Side-chain swaps in a minibinder against a Flavobacteriales SRPBCC protein

The target was an SRPBCC domain-containing protein from a Flavobacteriales bacterium.

Target sequence: MKGPETTVRRMVVIKAPQEAVWKTLIEHGLASLHLLNEEGYKPLKEGSTHVWHGPEDPNKAPLVKAHVTVVAAPRRIALMAYDHSTGLPDQPENYTSVDLQLAAEEDGRTLVTVEQGDFAAFQQGTKLAREAGNDWVEALIRLREQVEHEAAA

Starting binder: DEWLKKRGVDIIKLILEKGLEGLADFAAQIVARFEESGKIDYLKEKLTEEQWKKLMEMVEKYKASR

The predicted pose of the binder on its target:
């Protein structure tokens, strides 16, 4: 049984309709929320694979590889992600699932929830989950700022 | 091992159910891990005959395209 310290669950409430949040997610992509880059434009579609790299890496070495399994507009994105910075080989057991869901709330707000895991089988899985959780808090805040800035314009 | 039995099977089923041919490389990678772990028969048991056939076809197409 996975434990709360080896799984990630983070949330943000955004003062915008669900469709506006979704539009921003799809148009800006997930890489930019993590301050990473993806070569070329590639739509976030079921069955797509995305490779992200550091923004200032001249070699554009892969840092994250993501296989997209669900895109259910306007409510859910799911993917399997592999992080090269763990030093683990690119093998299926070293992927984690990421599940990002939007839910409309009253007053035209949107709850965004992300879950990622399970890190229990990883060496230092608790540390990896904590780092991923911190990264997601920052990513969700960036999403909120982007969406709410666009809504104010 | 336990990842393969739980997550690996579920991911394979999802890829097959949704026809995610763009993830044939990931599916092939998972199948290879089942083979390397000696658990390919376990995977076959968890799939219908139709699913198994579709999986093998997807993996073969991917390998042939490399």
């Amino acid at each position: 049984m996975k434990g709360p310290e080896t799984t990630v669950r983070r949330m943000v409430v955004i003062k915008a309709p669900q469709e506006a949040v979704w539009k921003t997610l799809i148009e800006h992509g997930l890489a930019s929320l993590h301050l990473l880059n993806e070569e070329g434009y590639k739509p976030l579609k079921e069955g797509s694979t995305h490779v992200w790299h550091g923004p200032e890496d001249p070699n554009k070495a892969p840092l994250v590889k993501a296989h997209v399994t669900v895109v259910a507009a306007p409510r859910r994105i799911a993917l399997m992600a592999y992080d090269h910075s763990t030093g683990l080989p690119d093998q299926p057991e070293n992927y984690t699932s990421v599940d990002l869901q939007l839910a409309a709330e009253e007053d035209g707000r949107t709850l965004v929830t992300v879950e990622q895991g399970d890190f229990a089988a990883f060496q230092q899985g608790t540390k990896l989950a904590r780092e991923a959780g911190n990264d997601w808090v920052e990513a969700l805040i960036r999403l909120r700022e982007q969406v709410e800035h666009e809504a104010a314009a | 091992d336990e990842w393969l039995k739980k997550r690996g099977v579920d991911i394979i089923k999802l890829i097959l159910e949704k026809g995610l041919e763009g993830l044939a490389d990931f599916a092939a990678q998972i199948v290879a891990r089942f083979e390397e772990s000696g658990k390919i028969d376990y995977l076959k048991e968890k799939l219908t005959e139709e699913q198994w056939k579709k999986l093998m076809e997807m993996v073969e197409k991917y390998k042939a395209s490399r």

Every structure and binding effect described here was predicted by computation, not measured.

Step 1. W3F/R7P/F26S changed the starting binder, which was the initial baseline. Its Trp3 had rested on target Pro92 and Glu93, Arg7 had hydrogen-bonded to Ser97, and Phe26 had lain against His67, Met80, Pro92 and Tyr95. Predicted affinity came out far behind the baseline, and no reliable binding arrangement emerged. Proline probably disturbed the first helix, and serine was too small to replace the second helix's aromatic ring, though their effects were not separated.

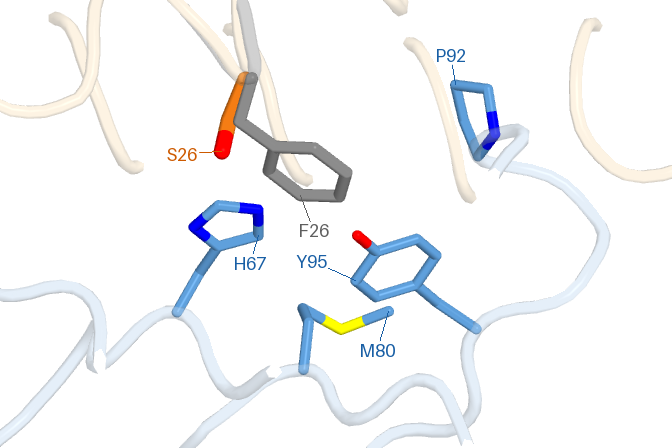
F26S beside target His67, Met80, Pro92 and Tyr95, with the old side chain gray, the new one orange and the target blue. Here and below, any dashes link polar atoms that lie close in one sampled model; the description keeps to bonds found in a majority of the models.

Step 2. L23F/F26L exchanged the binder's loop leucine, which had touched target Gly47 and His67, with the neighboring Phe26. Versus the baseline, the variant was predicted to bind far worse, and it could not be placed with confidence. Both positions stayed hydrophobic, suggesting that side-chain shape mattered here.

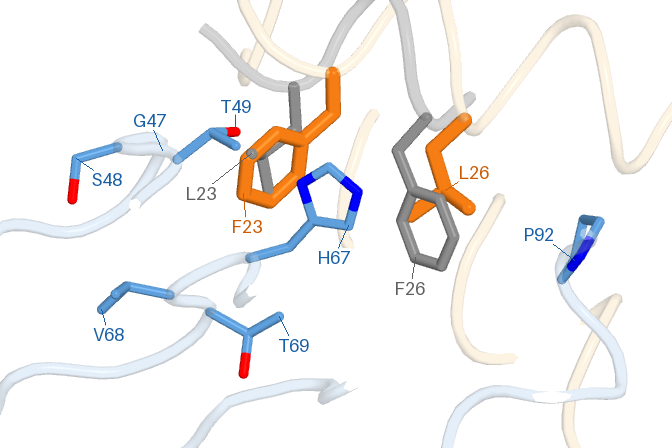
L23F/F26L near target Gly47, His67, Thr69 and Pro92.

Step 3. L23I/I30D altered the same loop leucine and binder Ile30, which had met target Pro92 from the second helix. The prediction classed the pair as strongly affinity-reducing, with no dependable complex. Aspartate would suit a nonpolar proline ring poorly, and isoleucine's branch near the backbone may have cramped the loop.

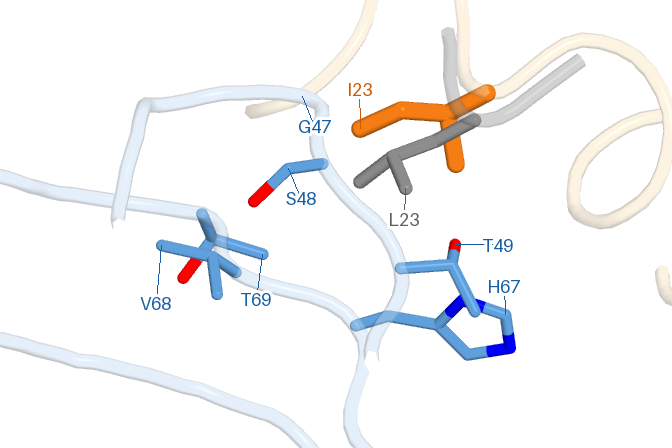
L23I near target Gly47, His67 and Thr69.

Step 4. W3Y/I11V/R33Y replaced binder Trp3 at target Pro92 and Glu93, Ile11 at Met80, and Arg33, which had touched Pro92 and formed a salt bridge with Glu93. Computed affinity came out ahead, and this became the baseline. Tyr3 lay against target Lys2 and Asp118, hydrogen-bonding to the latter's backbone. Val11 kept Met80, and Tyr33 rested on Glu93. Binder Leu4 also reached Glu93, while Arg7 traded Ser97 for contact with Met80 and a bond to Pro92's backbone. This rearrangement may have outweighed the lost salt bridge, but no swap could be credited alone.

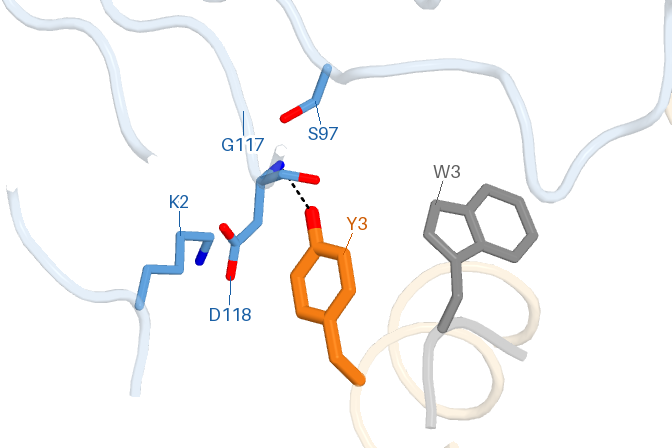
W3Y with target Lys2, Ser97, Gly117 and Asp118.

Step 5. L14F/K18E/L20V changed the binder's first helix and the following loop. Leu14 had touched target Thr69, Lys18 had formed a salt bridge with Glu46, and Leu20 had spanned Glu46, Gly47 and Thr69. Against the baseline, modelled binding was far worse and the binder's position uncertain. Glu18 would be expected to repel Glu46, and resizing both leucines may have spoiled the surrounding fit.

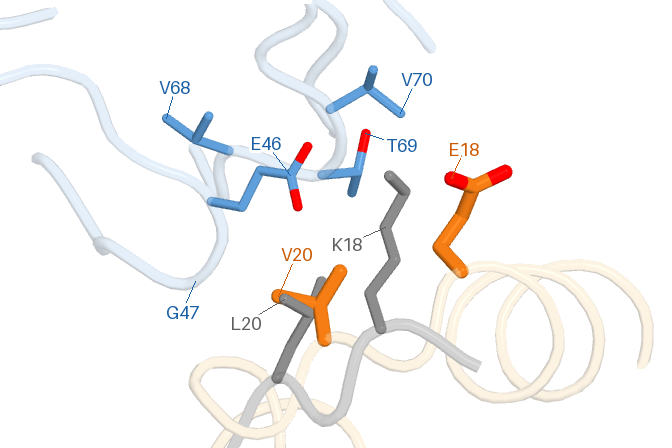
L20V and K18E near target Glu46, Gly47 and Thr69.

Step 6. L23K/I30V replaced the binder's contacts with target Gly47 and His67 in one place and Pro92 in the other. It was predicted to weaken affinity sharply and gave no trustworthy arrangement. Lysine may have brought an unpartnered charge into the interface, while valine offered Pro92 less nonpolar surface.

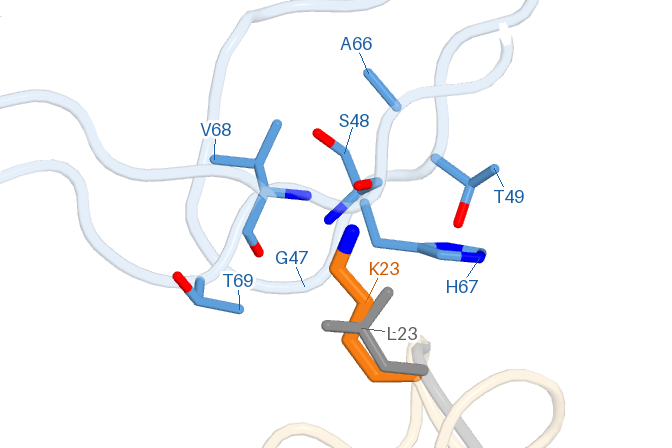
L23K near target Gly47, His67 and Thr69.

Step 7. Y3W/L14I changed binder Tyr3, which had engaged target Lys2 and Asp118, and Leu14, which had touched Thr69. Predicted affinity came out about even, so the baseline stayed. Trp3 returned to Pro92 and Glu93, Ile14 kept Thr69, and binder Leu4 lost Glu93. Tryptophan's alternative resting place may have compensated for the missing hydrogen bond.

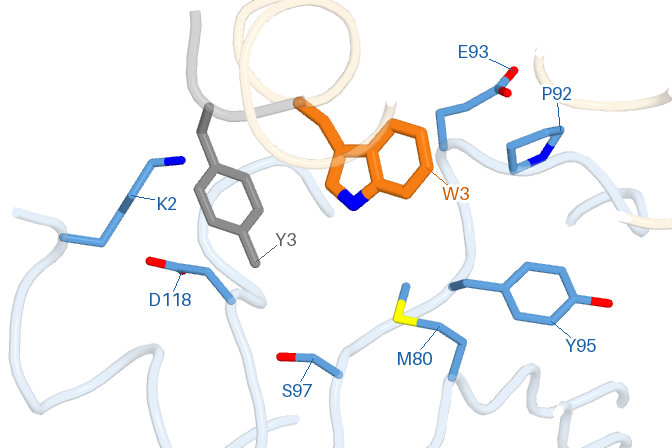
Y3W with target Lys2, Pro92, Glu93 and Asp118.

Step 8. Y3H/F26V/I30D replaced binder Tyr3 at target Lys2 and Asp118, Phe26 at His67, Met80, Pro92 and Tyr95, and Ile30 at Pro92. The variant was expected to bind far worse than the baseline, and its placement was unresolved. Shrinking Phe26 while charging position 30 plausibly stripped Pro92 of hydrophobic cover; histidine's share was unknown.

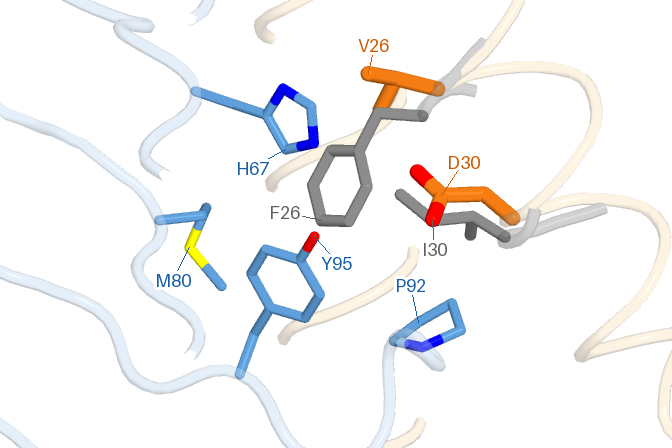
F26V and I30D near target His67, Met80, Pro92 and Tyr95.

Step 9. Y3L/R7E/L23N changed binder Tyr3 at target Asp118, Leu23 at Gly47 and His67, and Arg7, which had touched Met80 and bonded to the backbones of Pro92 and Tyr95. The computed effect was a large loss of affinity, without a credible complex. Neither leucine nor glutamate could supply the old side chains' hydrogen-bond donors, and asparagine made a nonpolar contact polar; any of these could have contributed.

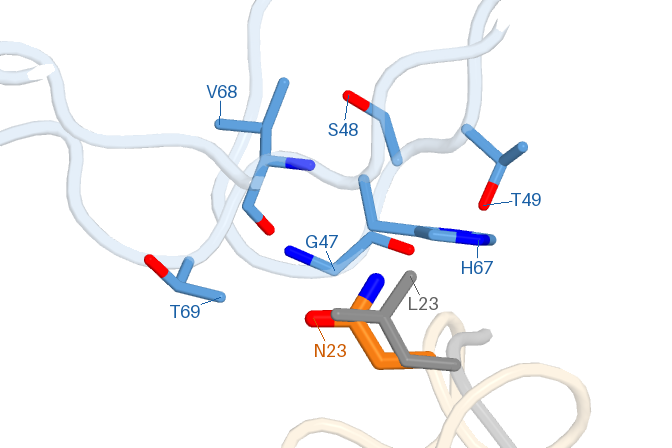
L23N near target Gly47, His67 and Thr69.

Step 10. R7D/Q29M replaced that same arginine and binder Gln29, which had bonded to target Asp90's backbone and touched Pro92. Modelled affinity fell behind the baseline. Asp7 made no lasting contact, Met29 lay along Asp90, Gln91 and Pro92, and binder Phe26 lost Pro92. Methionine's extra contact apparently did not repay the hydrogen bonds lost at both positions.

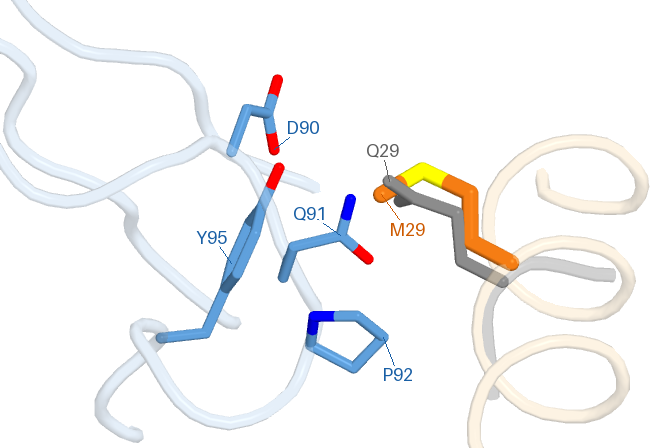
Q29M with target Asp90, Gln91 and Pro92.

Step 11. L23H/Y33V changed binder Leu23 at target Gly47 and His67, and Tyr33 at Glu93. Versus the baseline, predicted binding was far worse. His23 kept those neighbors, added Ser48 and Val68, and bonded to Val68's backbone. Val33 touched Pro92 instead of Glu93. Binder Arg7 gained a bond to Glu93's backbone, while Gln29 lost its bond to Asp90. These contacts did not readily explain so large a drop.

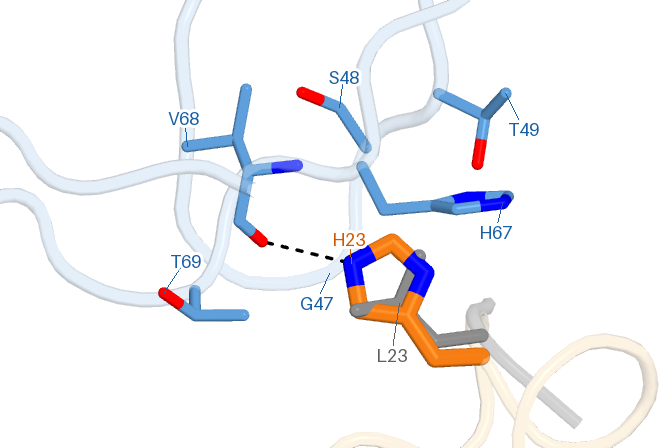
L23H with target Gly47, Ser48, His67 and Val68.

Step 12. D10G/G22S changed binder Asp10, which had made no lasting target contact from the first helix, and loop residue Gly22, which had only grazed target Gly47 and Thr49. The prediction classed the pair as affinity-enhancing, and it became the baseline, retaining the step 4 swaps. Gly10 remained out of contact, while Ser22 hydrogen-bonded to Gly47's backbone. A small polar side chain plausibly suited this strand, though removing Asp10's charge might also have helped near the target's acidic residues.

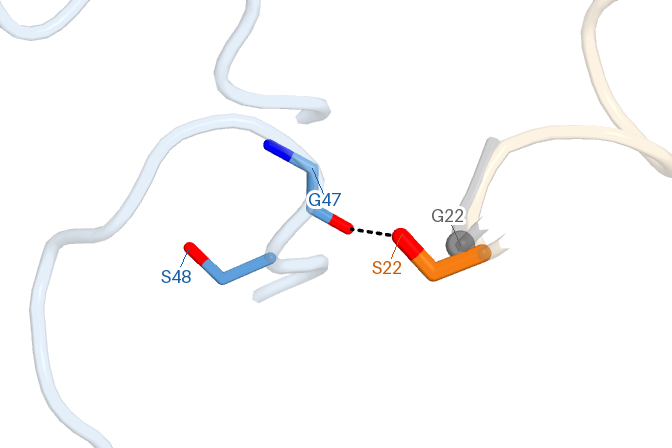
G22S with target Gly47 and Ser48.

Step 13. Y3W/K6R/D25E replaced binder Tyr3, which in this baseline bonded to the backbones of target Gly117 and Asp118. Lys6 had lacked a lasting contact, and Asp25 had only brushed His67. Predicted affinity came out far behind. None of the new side chains held the target, and binder Arg7 and Gln29 lost their bonds to Pro92 and Asp90. Removing the tyrosine's anchor may have loosened the wider interface.

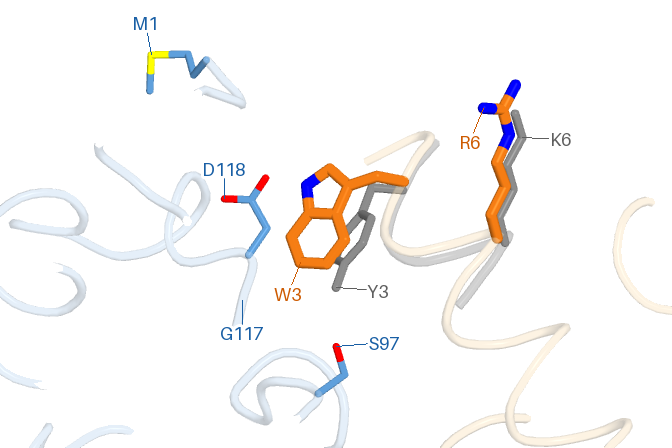
Y3W and K6R near target Met1, Ser97, Gly117 and Asp118.

Step 14. Y3W/Q29M changed the binder residues that had bonded to target Gly117 and Asp118, and to Asp90. Against the baseline, computed binding was far worse. Trp3 found no stable partner, and Met29 again lay along Asp90, Gln91 and Pro92. Binder Arg7 lost its bond to Pro92, and Phe26 lost contact with it. Giving up both polar anchors was the likely cost.

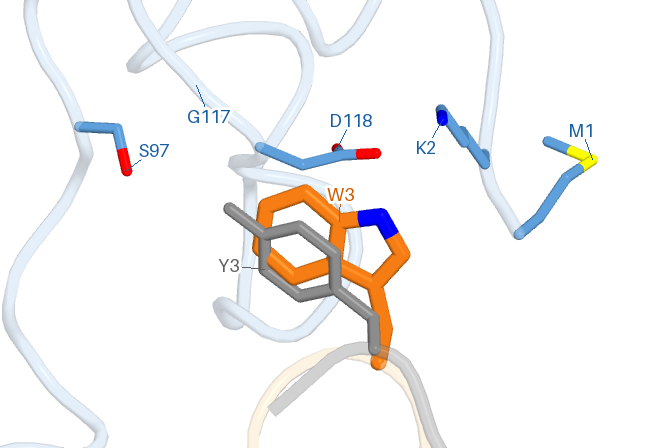
Y3W near target Lys2, Gly117 and Asp118.

Step 15. Y3W/K6R replaced binder Tyr3 at target Gly117 and Asp118, along with the noncontacting Lys6. It was predicted to reduce affinity greatly, so D25E was not needed for a drop like that of step 13. Trp3 touched Gly117 and Asp118 without bonding to them, and Arg6 stayed unengaged. Binder Leu20 lost Thr69, and Gln29 lost its Asp90 bond. Tryptophan was the likelier cause: unlike in step 7, it did not settle on Pro92 and Glu93.

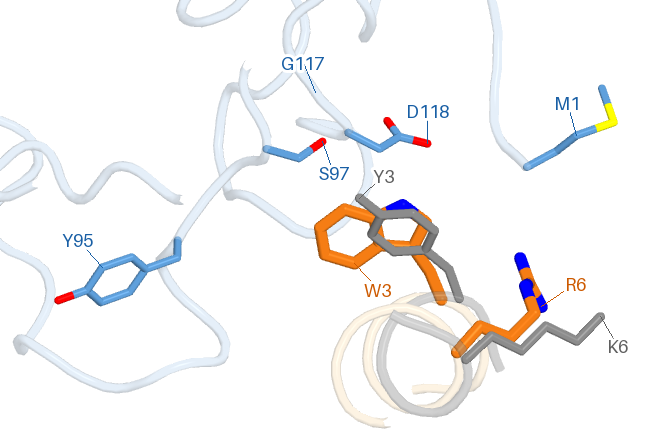
Y3W and K6R near target Tyr95, Gly117 and Asp118.

Step 16. Y3W/K6R/S22G combined the same pair with reversion of binder Ser22, which had bonded to target Gly47. Expected affinity trailed the baseline by a wide margin. Trp3 touched Asp118, Arg6 stayed unengaged, and Gly22 merely skimmed Gly47 and Thr49. Binder Arg7 lost its Pro92 bond, Leu14 lost Val70, and Tyr33 lost Glu93. Since Y3W/K6R had already fared poorly, serine's own contribution remained unresolved.

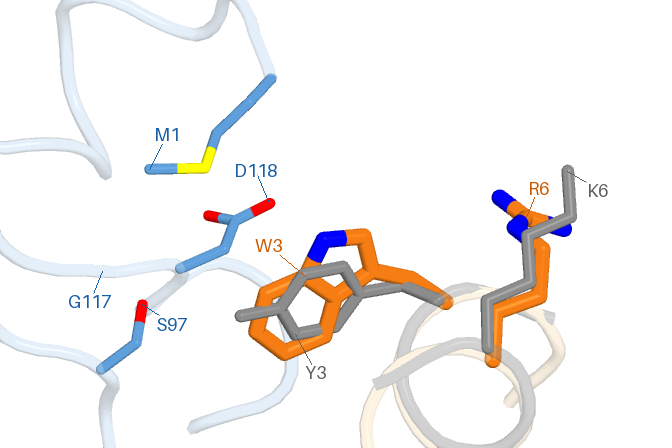
Y3W and K6R near target Ser97, Gly117 and Asp118.

The best design was that of step 12, carrying W3Y/D10G/I11V/G22S/R33Y. It was predicted to bind far better than the starting binder, with a confidently modelled interface.

Final binder: DEYLKKRGVGVIKLILEKGLESLADFAAQIVAYFEESGKIDYLKEKLTEEQWKKLMEMVEKYKASR

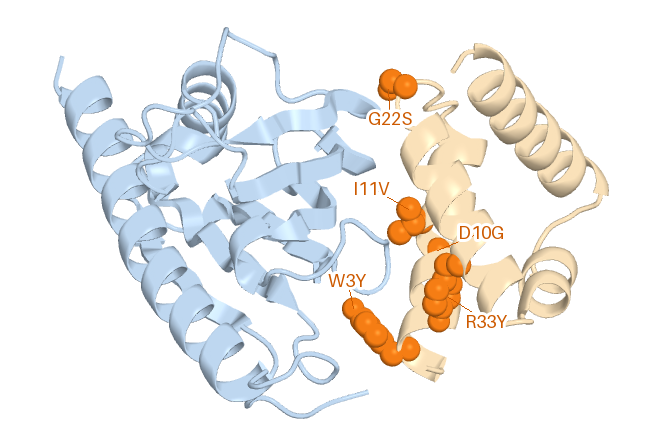
The final complex, with the target pale blue, the binder pale orange and the side chains changed from the start shown as orange spheres.

Because swaps always came in groups, the preferences at individual positions remained inferences. The predictions favored a hydrophobic center on the binder: aromatic Phe26 against target His67, Met80, Pro92 and Tyr95, Leu23 against Gly47 and His67, and Ile30 against Pro92. Aliphatic residues at binder positions 11, 14 and 20 covered Met80, Val70 and Thr69, while Leu4 and Tyr33 met Glu93.

Around this center, the predictions favored binder side chains able to bond to the target's backbone: Tyr3 to Gly117 and Asp118, Arg7 to Pro92 and Tyr95, Ser22 to Gly47, and Gln29 to Asp90. Positively charged Lys18 complemented target Glu46. They disfavored variants that replaced Leu23, shrank Phe26, put acidic residues at positions 7, 18 or 30, or traded Gln29 for methionine. Tryptophan at position 3 was tolerated in an earlier background, but every variant that put it into the final design was predicted to bind far worse.